# Designing a minibinder for an SRPBCC family protein

The target is an SRPBCC family protein from Solirubrobacterales, possibly a single domain of it.

Target sequence: MSPPPTVSTTVTATAPVPRTTLFDRFIPIALPDILTGWGPIPAVTTTADQTGPWDQPGSSRTVHLADGSTARERVTECRTPTYFAYVVTDFTNPVKHLAREGRGQWWFDEAGPDATHIRWTYTFEARSRAARLLLAPVVHTAWQRFMRVGLARLVDQDPAR

Starting binder sequence: QDYIKEIFEEYPHLKKNVATFKEELKEFRDDEIDDDIDVSEFTKEDAEYLELLLEQALEEYEYGEEFGDYDYFEYIVEFLERLREVIEQ

Structure prediction before any mutation:
Amino acid sequence: MSPPPTVSTTVTATAPVPRTTLFDRFIPIALPDILTGWGPIPAVTTTADQTGPWDQPGSSRTVHLADGSTARERVTECRTPTYFAYVVTDFTNPVKHLAREGRGQWWFDEAGPDATHIRWTYTFEARSRAARLLLAPVVHTAWQRFMRVGLARLVDQDPAR
Amino acid sequence: QDYIKEIFEEYPHLKKNVATFKEELKEFRDDEIDDDIDVSEFTKEDAEYLELLLEQALEEYEYGEEFGDYDYFEYIVEFLERLREVIEQ
């Protein structure tokens, strides 16, 4: 069986913060503080029903978005302070007609003693090859812009912890 | 129908992303479009949102008049037409 069709995009940034400090800020961050939307992609308004610590694989929560849609987010891997991965399922947004799930991956690499290089990749698993074709322009434009906004806000967060 | 020509007249900036889209198309070239997407069960609201999402993407994604993989662009345009039919029901 061929692997399912996917489409991905990656955004990067460098934060002037040591890696461990940045990762410790990242894990408990409130999604509405960073995922503020872009264009037709709605902001996250709250999260609910979190089942465990966010650095623990298997922990899950419901994400609520400004358009009234929801999705379920689950941690799949956390290797403190270098790597975090999650899966998004059960979304109610009409993209559900094109994608089965989304998967996110974050890498945190030292970029000197007081700086961290961040990579954030998001992958949609498409329901079919036709769905992948339709998703691709969206993922590489609006979705990537949504991600860039979120990453910039993470980098600019108040260091008061 | 001249829908593709009308898209580029309405969204001329889409041409500037040709190089980016051509790189993405290299990843899709060996894919067979194996199933059509059945829009008959979409709600009007879902169709409206997907149309908006795709039109926003096309606004930035360059589908130049010299687009070598014309069949993919035509598929996207035809899908938008199907969404619009759902919206107008």

All structures and outcomes here come from computation, not experiment.

## 1. Glu24Asp + Leu54Val

In which direction does Glu24Asp + Leu54Val shift affinity for the target?

Result: Downward; predicted affinity drops. In the binder's second helix, Asp24 hydrogen-bonds to target His140, which Glu24 only grazed. In the third helix, Leu54 rested against target Leu134, while the shorter Val54 only brushes target Leu134 and Val138. The looser hydrophobic fit may outweigh the new bond. The starting design remains the running best.

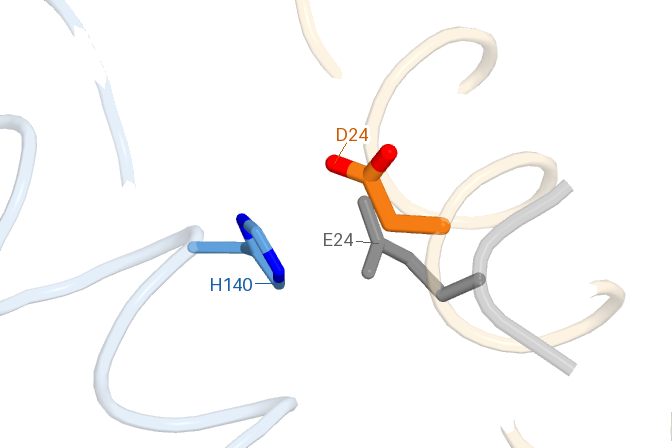
Glu24Asp beside target His140, with the old side chain gray, the new one orange and target residues blue. Here and below, any dashes link polar atoms that lie close in one sampled model; a bond that most other predictions lack is treated as absent in the text.

## 2. Ile37Arg + Asp46Ser

Consider Ile37Arg + Asp46Ser. Does it raise, lower, or preserve binding?

Result: It lowers predicted binding sharply. The binder's loop residue Ile37 lay against target Ala130, Ala131 and Leu134, a nonpolar patch ill suited to arginine. Its third-helix Asp46 touched target Pro94 and hydrogen-bonded to target His97. The variant cannot be placed reliably, so its contacts are unknown and either substitution could be responsible.

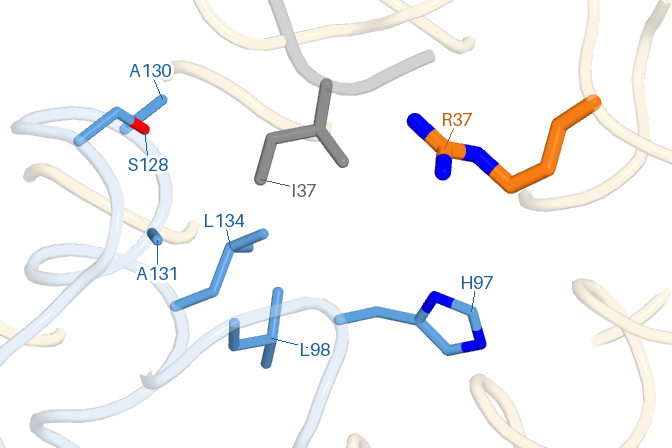
Ile37Arg, with the variant laid onto the earlier pose, near target Ala130, Ala131 and Leu134.

## 3. His13Trp + Ala57Ser

Does His13Trp + Ala57Ser damage the interface?

Result: No, it is predicted to benefit binding. In the binder's third helix, Ser57 keeps alanine's contacts with target Pro137 and Val138 and adds a hydrogen bond to target Thr141. Serine plausibly suits this spot by supplying a hydroxyl with little extra bulk. Neither side chain at binder position 13 touches the target steadily, though the pairing leaves credit uncertain. Binder Asp31 also gains a salt bridge with target Arg129. Both substitutions enter the running best.

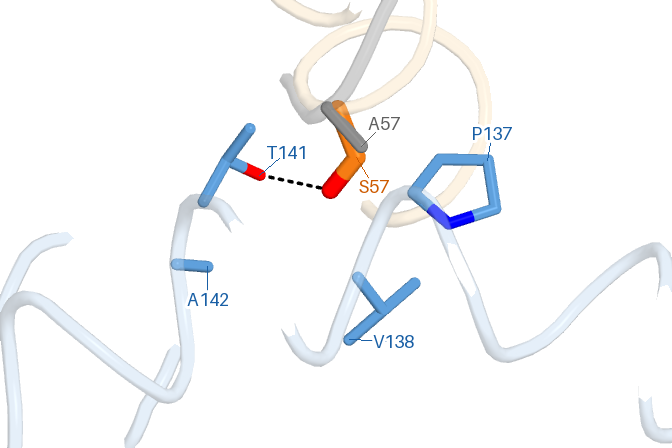
Ala57Ser with target Pro137, Val138, Thr141 and Ala142.

## 4. Phe42Trp + Tyr75Phe

Which way does Phe42Trp + Tyr75Phe move affinity?

Result: Downward; affinity is expected to fall. The binder's loop residue 42 leans on target His97 with either ring. In its fourth helix, Phe75 keeps tyrosine's contacts with target Ala130 and Leu133 and adds Leu134. These contacts do not explain the decline, although elsewhere binder Leu54 parts from target Leu134 and binder Phe28 from target Arg129.

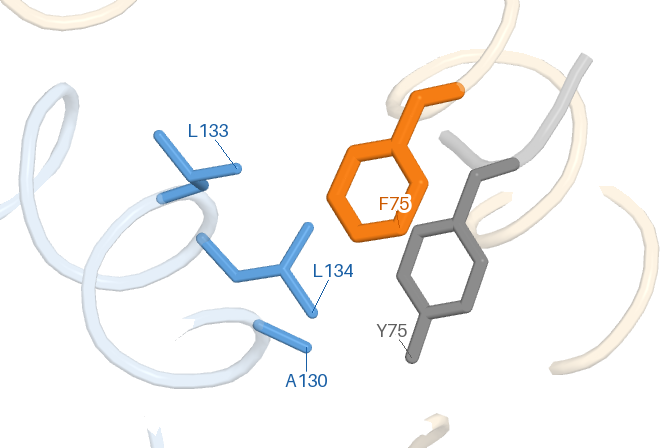
Tyr75Phe with target Ala130, Leu133 and Leu134.

## 5. Phe28Trp + Asp35Glu

Does Phe28Trp + Asp35Glu raise, lower, or preserve binding?

Result: It lowers modelled binding. Both positions lie in a binder loop. Phe28 nestled against target Arg129, Ala130 and Leu133, whereas Trp28 finds no lasting contact, perhaps because its larger ring fits poorly. Binder Asp35 touched target Ser128, while Glu35 merely skims target Ala130.

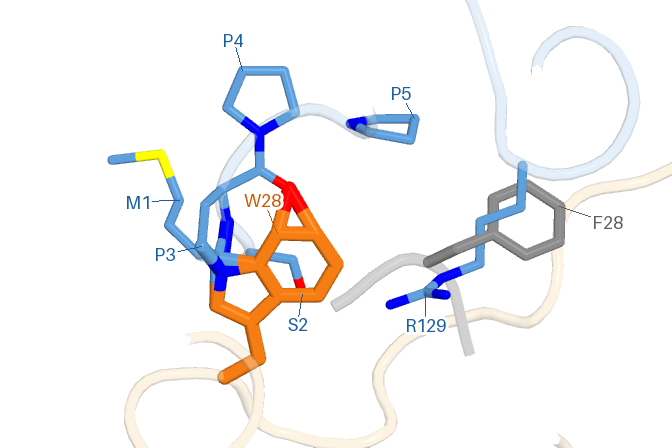
Phe28Trp, with the old binder laid onto the new pose, shown with target Arg129 and Met1 through Pro5.

## 6. Phe42Trp + Leu53Gln

Would Phe42Trp + Leu53Gln harm the interface?

Result: Yes, predicted binding suffers greatly. Binder Trp42 still meets target His97. In the binder's third helix, Leu53 spanned target Pro40 and Val138. Gln53 stays against Pro40 and hydrogen-bonds to its backbone but loses Val138, while binder Tyr49 loses its own bond to that backbone. The polar amide thus seems to give up hydrophobic contact for little net gain.

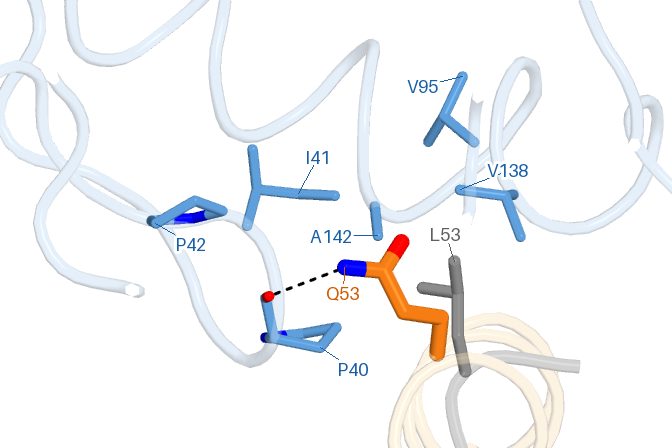
Leu53Gln with target Pro40, Ile41, Pro42, Val95, Val138 and Ala142.

## 7. Phe28Gln + Gln56Trp

In which direction does Phe28Gln + Gln56Trp shift affinity?

Result: Downward; computed affinity drops. In the binder's third helix, Trp56 covers target Trp38, Gly39 and Pro40, where glutamine only grazed Pro40. But binder Gln28 loses phenylalanine's hold on target Arg129, Ala130 and Leu133, and binder Asp31 loses its salt bridge. With both a larger ring and a polar chain disengaging, position 28 appears to suit phenylalanine's size and nonpolar character.

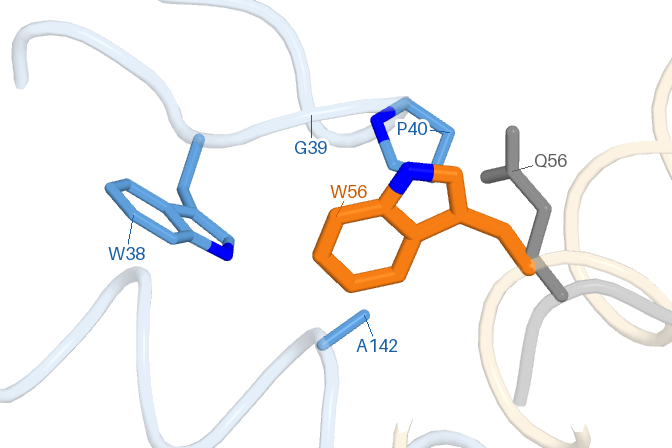
Gln56Trp with target Trp38, Gly39, Pro40 and Ala142.

## 8. Asp31Glu + Ile76Val

Consider Asp31Glu + Ile76Val. Is binding raised, lowered, or preserved?

Result: Lowered, according to the prediction. In the binder's loop, Glu31 keeps the salt bridge to target Arg129 but fits less snugly against it. In the fourth helix, Ile76 touched target Leu133, while Val76 scarcely reaches target Leu134. Even these conservative substitutions appear to loosen the fit.

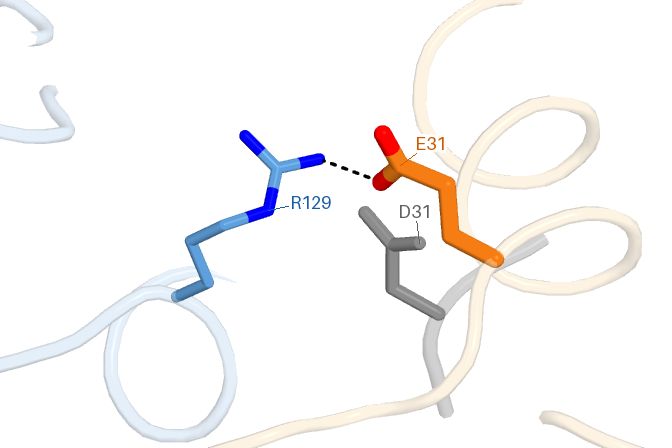
Asp31Glu, with the old binder laid onto the new pose, beside target Arg129.

## 9. Leu53Met + Tyr61Glu

Does Leu53Met + Tyr61Glu damage the interface?

Result: Yes, binding is expected to suffer badly. In the binder's third helix, Met53 keeps target Pro40 and Val138 and also reaches Ile41 and Val95. Further along, binder Tyr61 lay across target Pro137, His140 and Thr141, while Glu61 makes no stable contact. A carboxylate is probably a poor cover for that surface, though methionine may share the blame: binder Tyr49 again loses its bond to the target's Pro40 backbone.

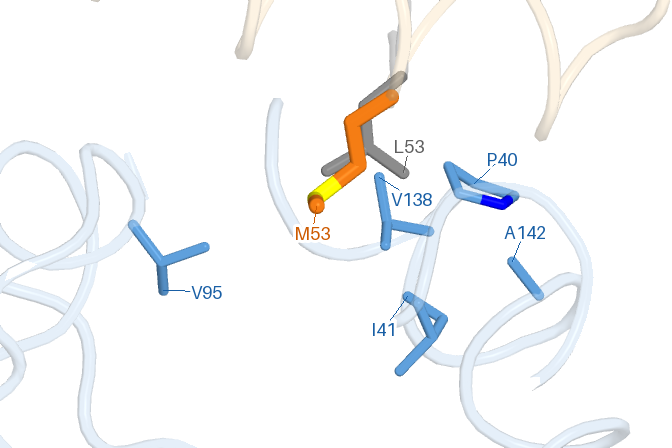
Leu53Met with target Pro40, Ile41, Val95, Val138 and Ala142.

## 10. Asn17Ser + Tyr61Leu

Which way does Asn17Ser + Tyr61Leu move affinity?

Result: Upward; predicted affinity rises. In the binder's second helix, Asn17 had no steady partner, but Ser17 hydrogen-bonds to target Gln144 and the backbone of target His140. Binder Leu61 gives up His140 yet still covers target Pro137 and Thr141, suggesting that this position needs nonpolar bulk more than a ring.

The second helix engages further, with binder Trp13 against target Arg145 and Arg148 and binder Thr20 against target His140. The design improves despite losing the salt bridge from binder Asp31. Neither substitution is isolated, and both join the running best.

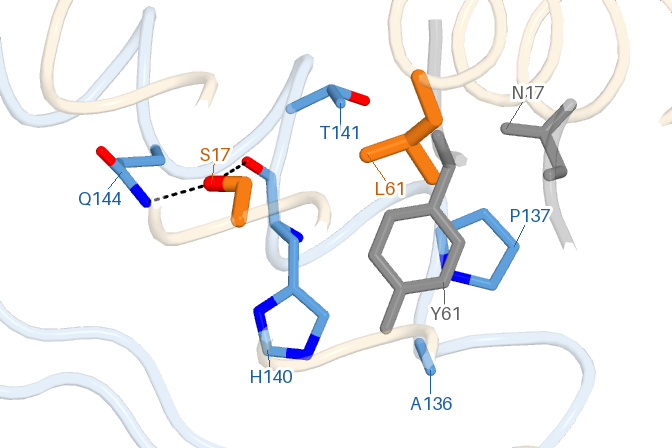
Tyr61Leu and Asn17Ser with target Ala136, Pro137, His140, Thr141 and Gln144.

## 11. Phe42Trp + Leu53Gln

On the new running best, does Phe42Trp + Leu53Gln raise, lower, or preserve binding?

Result: It lowers predicted binding steeply. Binder Trp42 stays on target His97, and binder Gln53 again trades target Val138 for a bond to the Pro40 backbone. Binder Leu50 also leaves target Pro94 and Val95. The added second-helix contacts apparently cannot make up for disturbing this hydrophobic cluster.

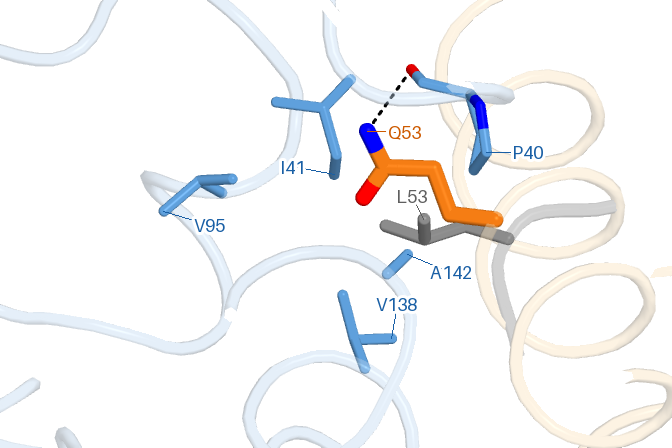
Leu53Gln with target Pro40, Ile41, Val95, Val138 and Ala142.

## 12. Leu25Met + Asp46Leu

Would Leu25Met + Asp46Leu harm the interface?

Result: Yes, modelled binding suffers severely, and no trustworthy pose emerges. Binder Leu25, in the second helix, only brushed target Leu133. Binder Asp46 hydrogen-bonded to target His97, which leucine's side chain cannot do. Both designs replacing Asp46 lack a reliable pose, suggesting that it is an anchor, although each carries another substitution.

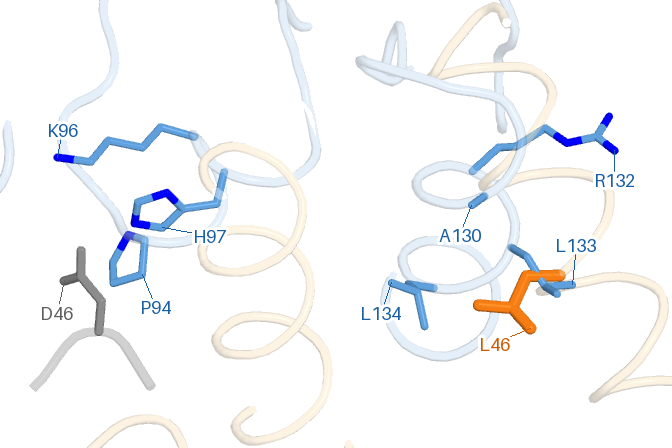
Asp46Leu, with the variant laid onto the earlier pose, near target Pro94, Lys96 and His97.

## 13. Phe42Trp + Tyr75Phe

In which direction does Phe42Trp + Tyr75Phe shift affinity from the current running best?

Result: Far downward, by prediction. Binder Trp42 keeps target His97, and binder Phe75 adds target Leu133 to Ala130 and Leu134. The losses lie elsewhere: binder Ser17 drops its hydrogen bonds, and binder Trp13 leaves target Arg145. The substitutions may shift how the binder sits, but their own contacts do not show why.

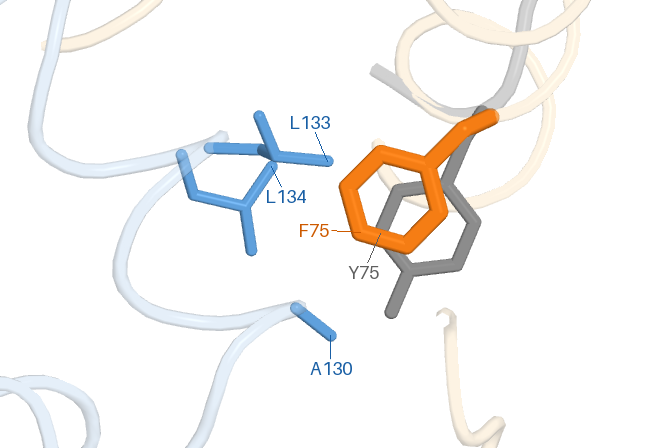
Tyr75Phe beside target Ala130, Leu133 and Leu134.

## 14. Thr20Ser + Phe42Trp

Consider Thr20Ser + Phe42Trp. Does it raise, lower, or preserve binding?

Result: It greatly lowers expected binding. Lacking threonine's methyl group, binder Ser20 no longer rests on target His140. Binder Trp42 adds a hydrogen bond to target His97, but binder Leu50 loses target Val95. Every design with Trp42 has fared worse, which suggests the bulkier ring is unwelcome, though it never appears alone.

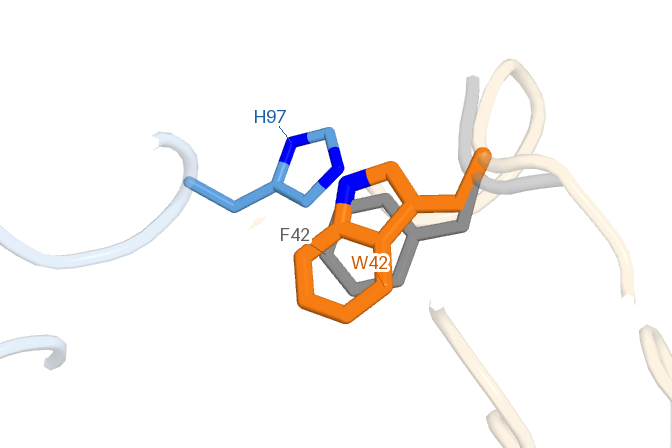
Phe42Trp beside target His97.

## 15. Thr20Ser + Leu54Phe

Does Thr20Ser + Leu54Phe damage the interface?

Result: Yes, predicted binding falls a long way. Binder Ser20 again loses target His140, as do binder Ser17 and Glu24. Binder Phe54 reaches target Leu98, Leu134 and Val138 in place of leucine's contact with Pro137. This broader contact does not rescue the design, perhaps because the second helix has loosened around target His140.

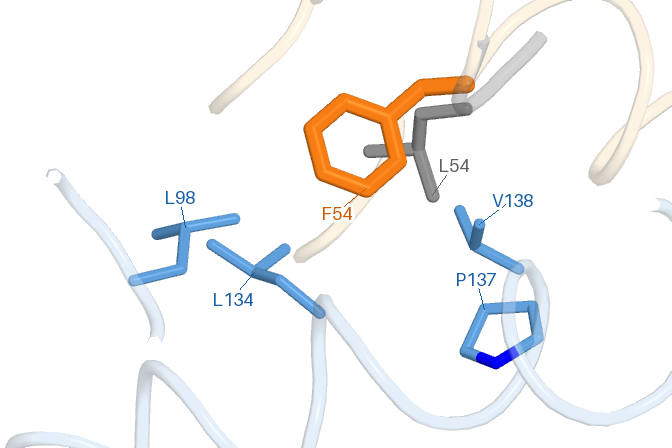
Leu54Phe with target Leu98, Leu134, Pro137 and Val138.

## 16. Glu32Ser + Leu58Met

Which way does Glu32Ser + Leu58Met move affinity?

Result: Downward; computed affinity drops sharply. The binder's loop residue Glu32 lay along target Arg129, while the short, uncharged Ser32 only skims Arg129 and Ala130. In the third helix, Met58 keeps leucine's contact with target Pro137. Binder Phe28, Tyr75 and Ile76 lose target Arg129, Ala130 and Leu133, respectively, so a wider loosening may explain the drop.

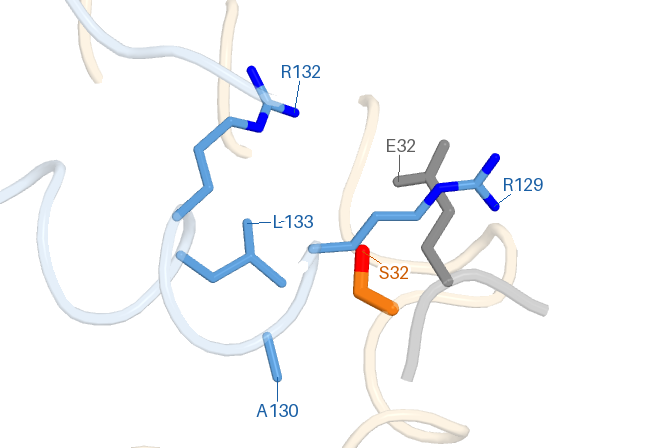
Glu32Ser with target Arg129, Ala130, Arg132 and Leu133.

## What does this target want from a binder?

The best overall is design 10, carrying His13Trp + Asn17Ser + Ala57Ser + Tyr61Leu. It has a confidently modelled interface and is predicted to bind far better than the start.

Final binder sequence: QDYIKEIFEEYPWLKKSVATFKEELKEFRDDEIDDDIDVSEFTKEDAEYLELLLEQSLEELEYGEEFGDYDYFEYIVEFLERLREVIEQ

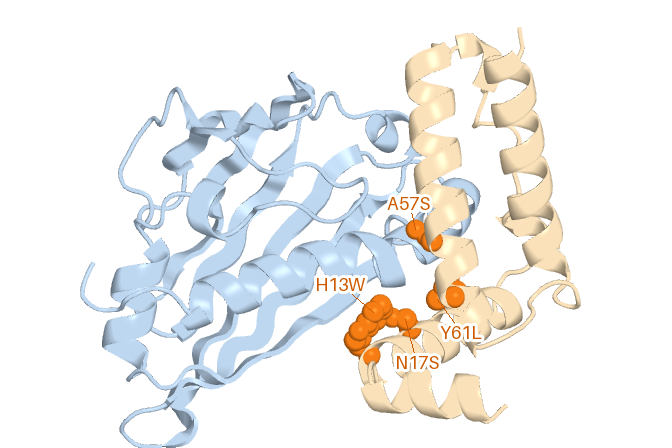
The whole final complex, with the target pale blue, the binder pale orange and side chains that differ from the start as orange spheres.

The predictions favor well-fitted nonpolar side chains along the target's helical stretch from Ala130 to Val138, supplied by binder Phe21, Phe28, Ile37, Leu54, Leu58, Leu61, Tyr75, Ile76 and Phe79. Binder Tyr49, Leu50 and Leu53 extend this cover toward target Pro40, Pro94 and Val95.

They also favor short polar side chains placed to hydrogen-bond: binder Asp46 to target His97, binder Ser57 to target Thr141, and binder Ser17 to target His140 and Gln144. Binder Thr20 rests on target His140, while binder Trp13 and Glu60 meet target Arg145 through packing and a salt bridge.

The predictions disfavor charged or polar replacements at binder positions 28, 37, 53 and 61, trimming positions 20, 32, 54 or 76, enlarging Phe28, Phe42 or Leu54, and replacing Asp46. Since every substitution comes in a pair, these preferences are inferences. A new local contact often comes with losses elsewhere, so the whole interface needs checking after each change.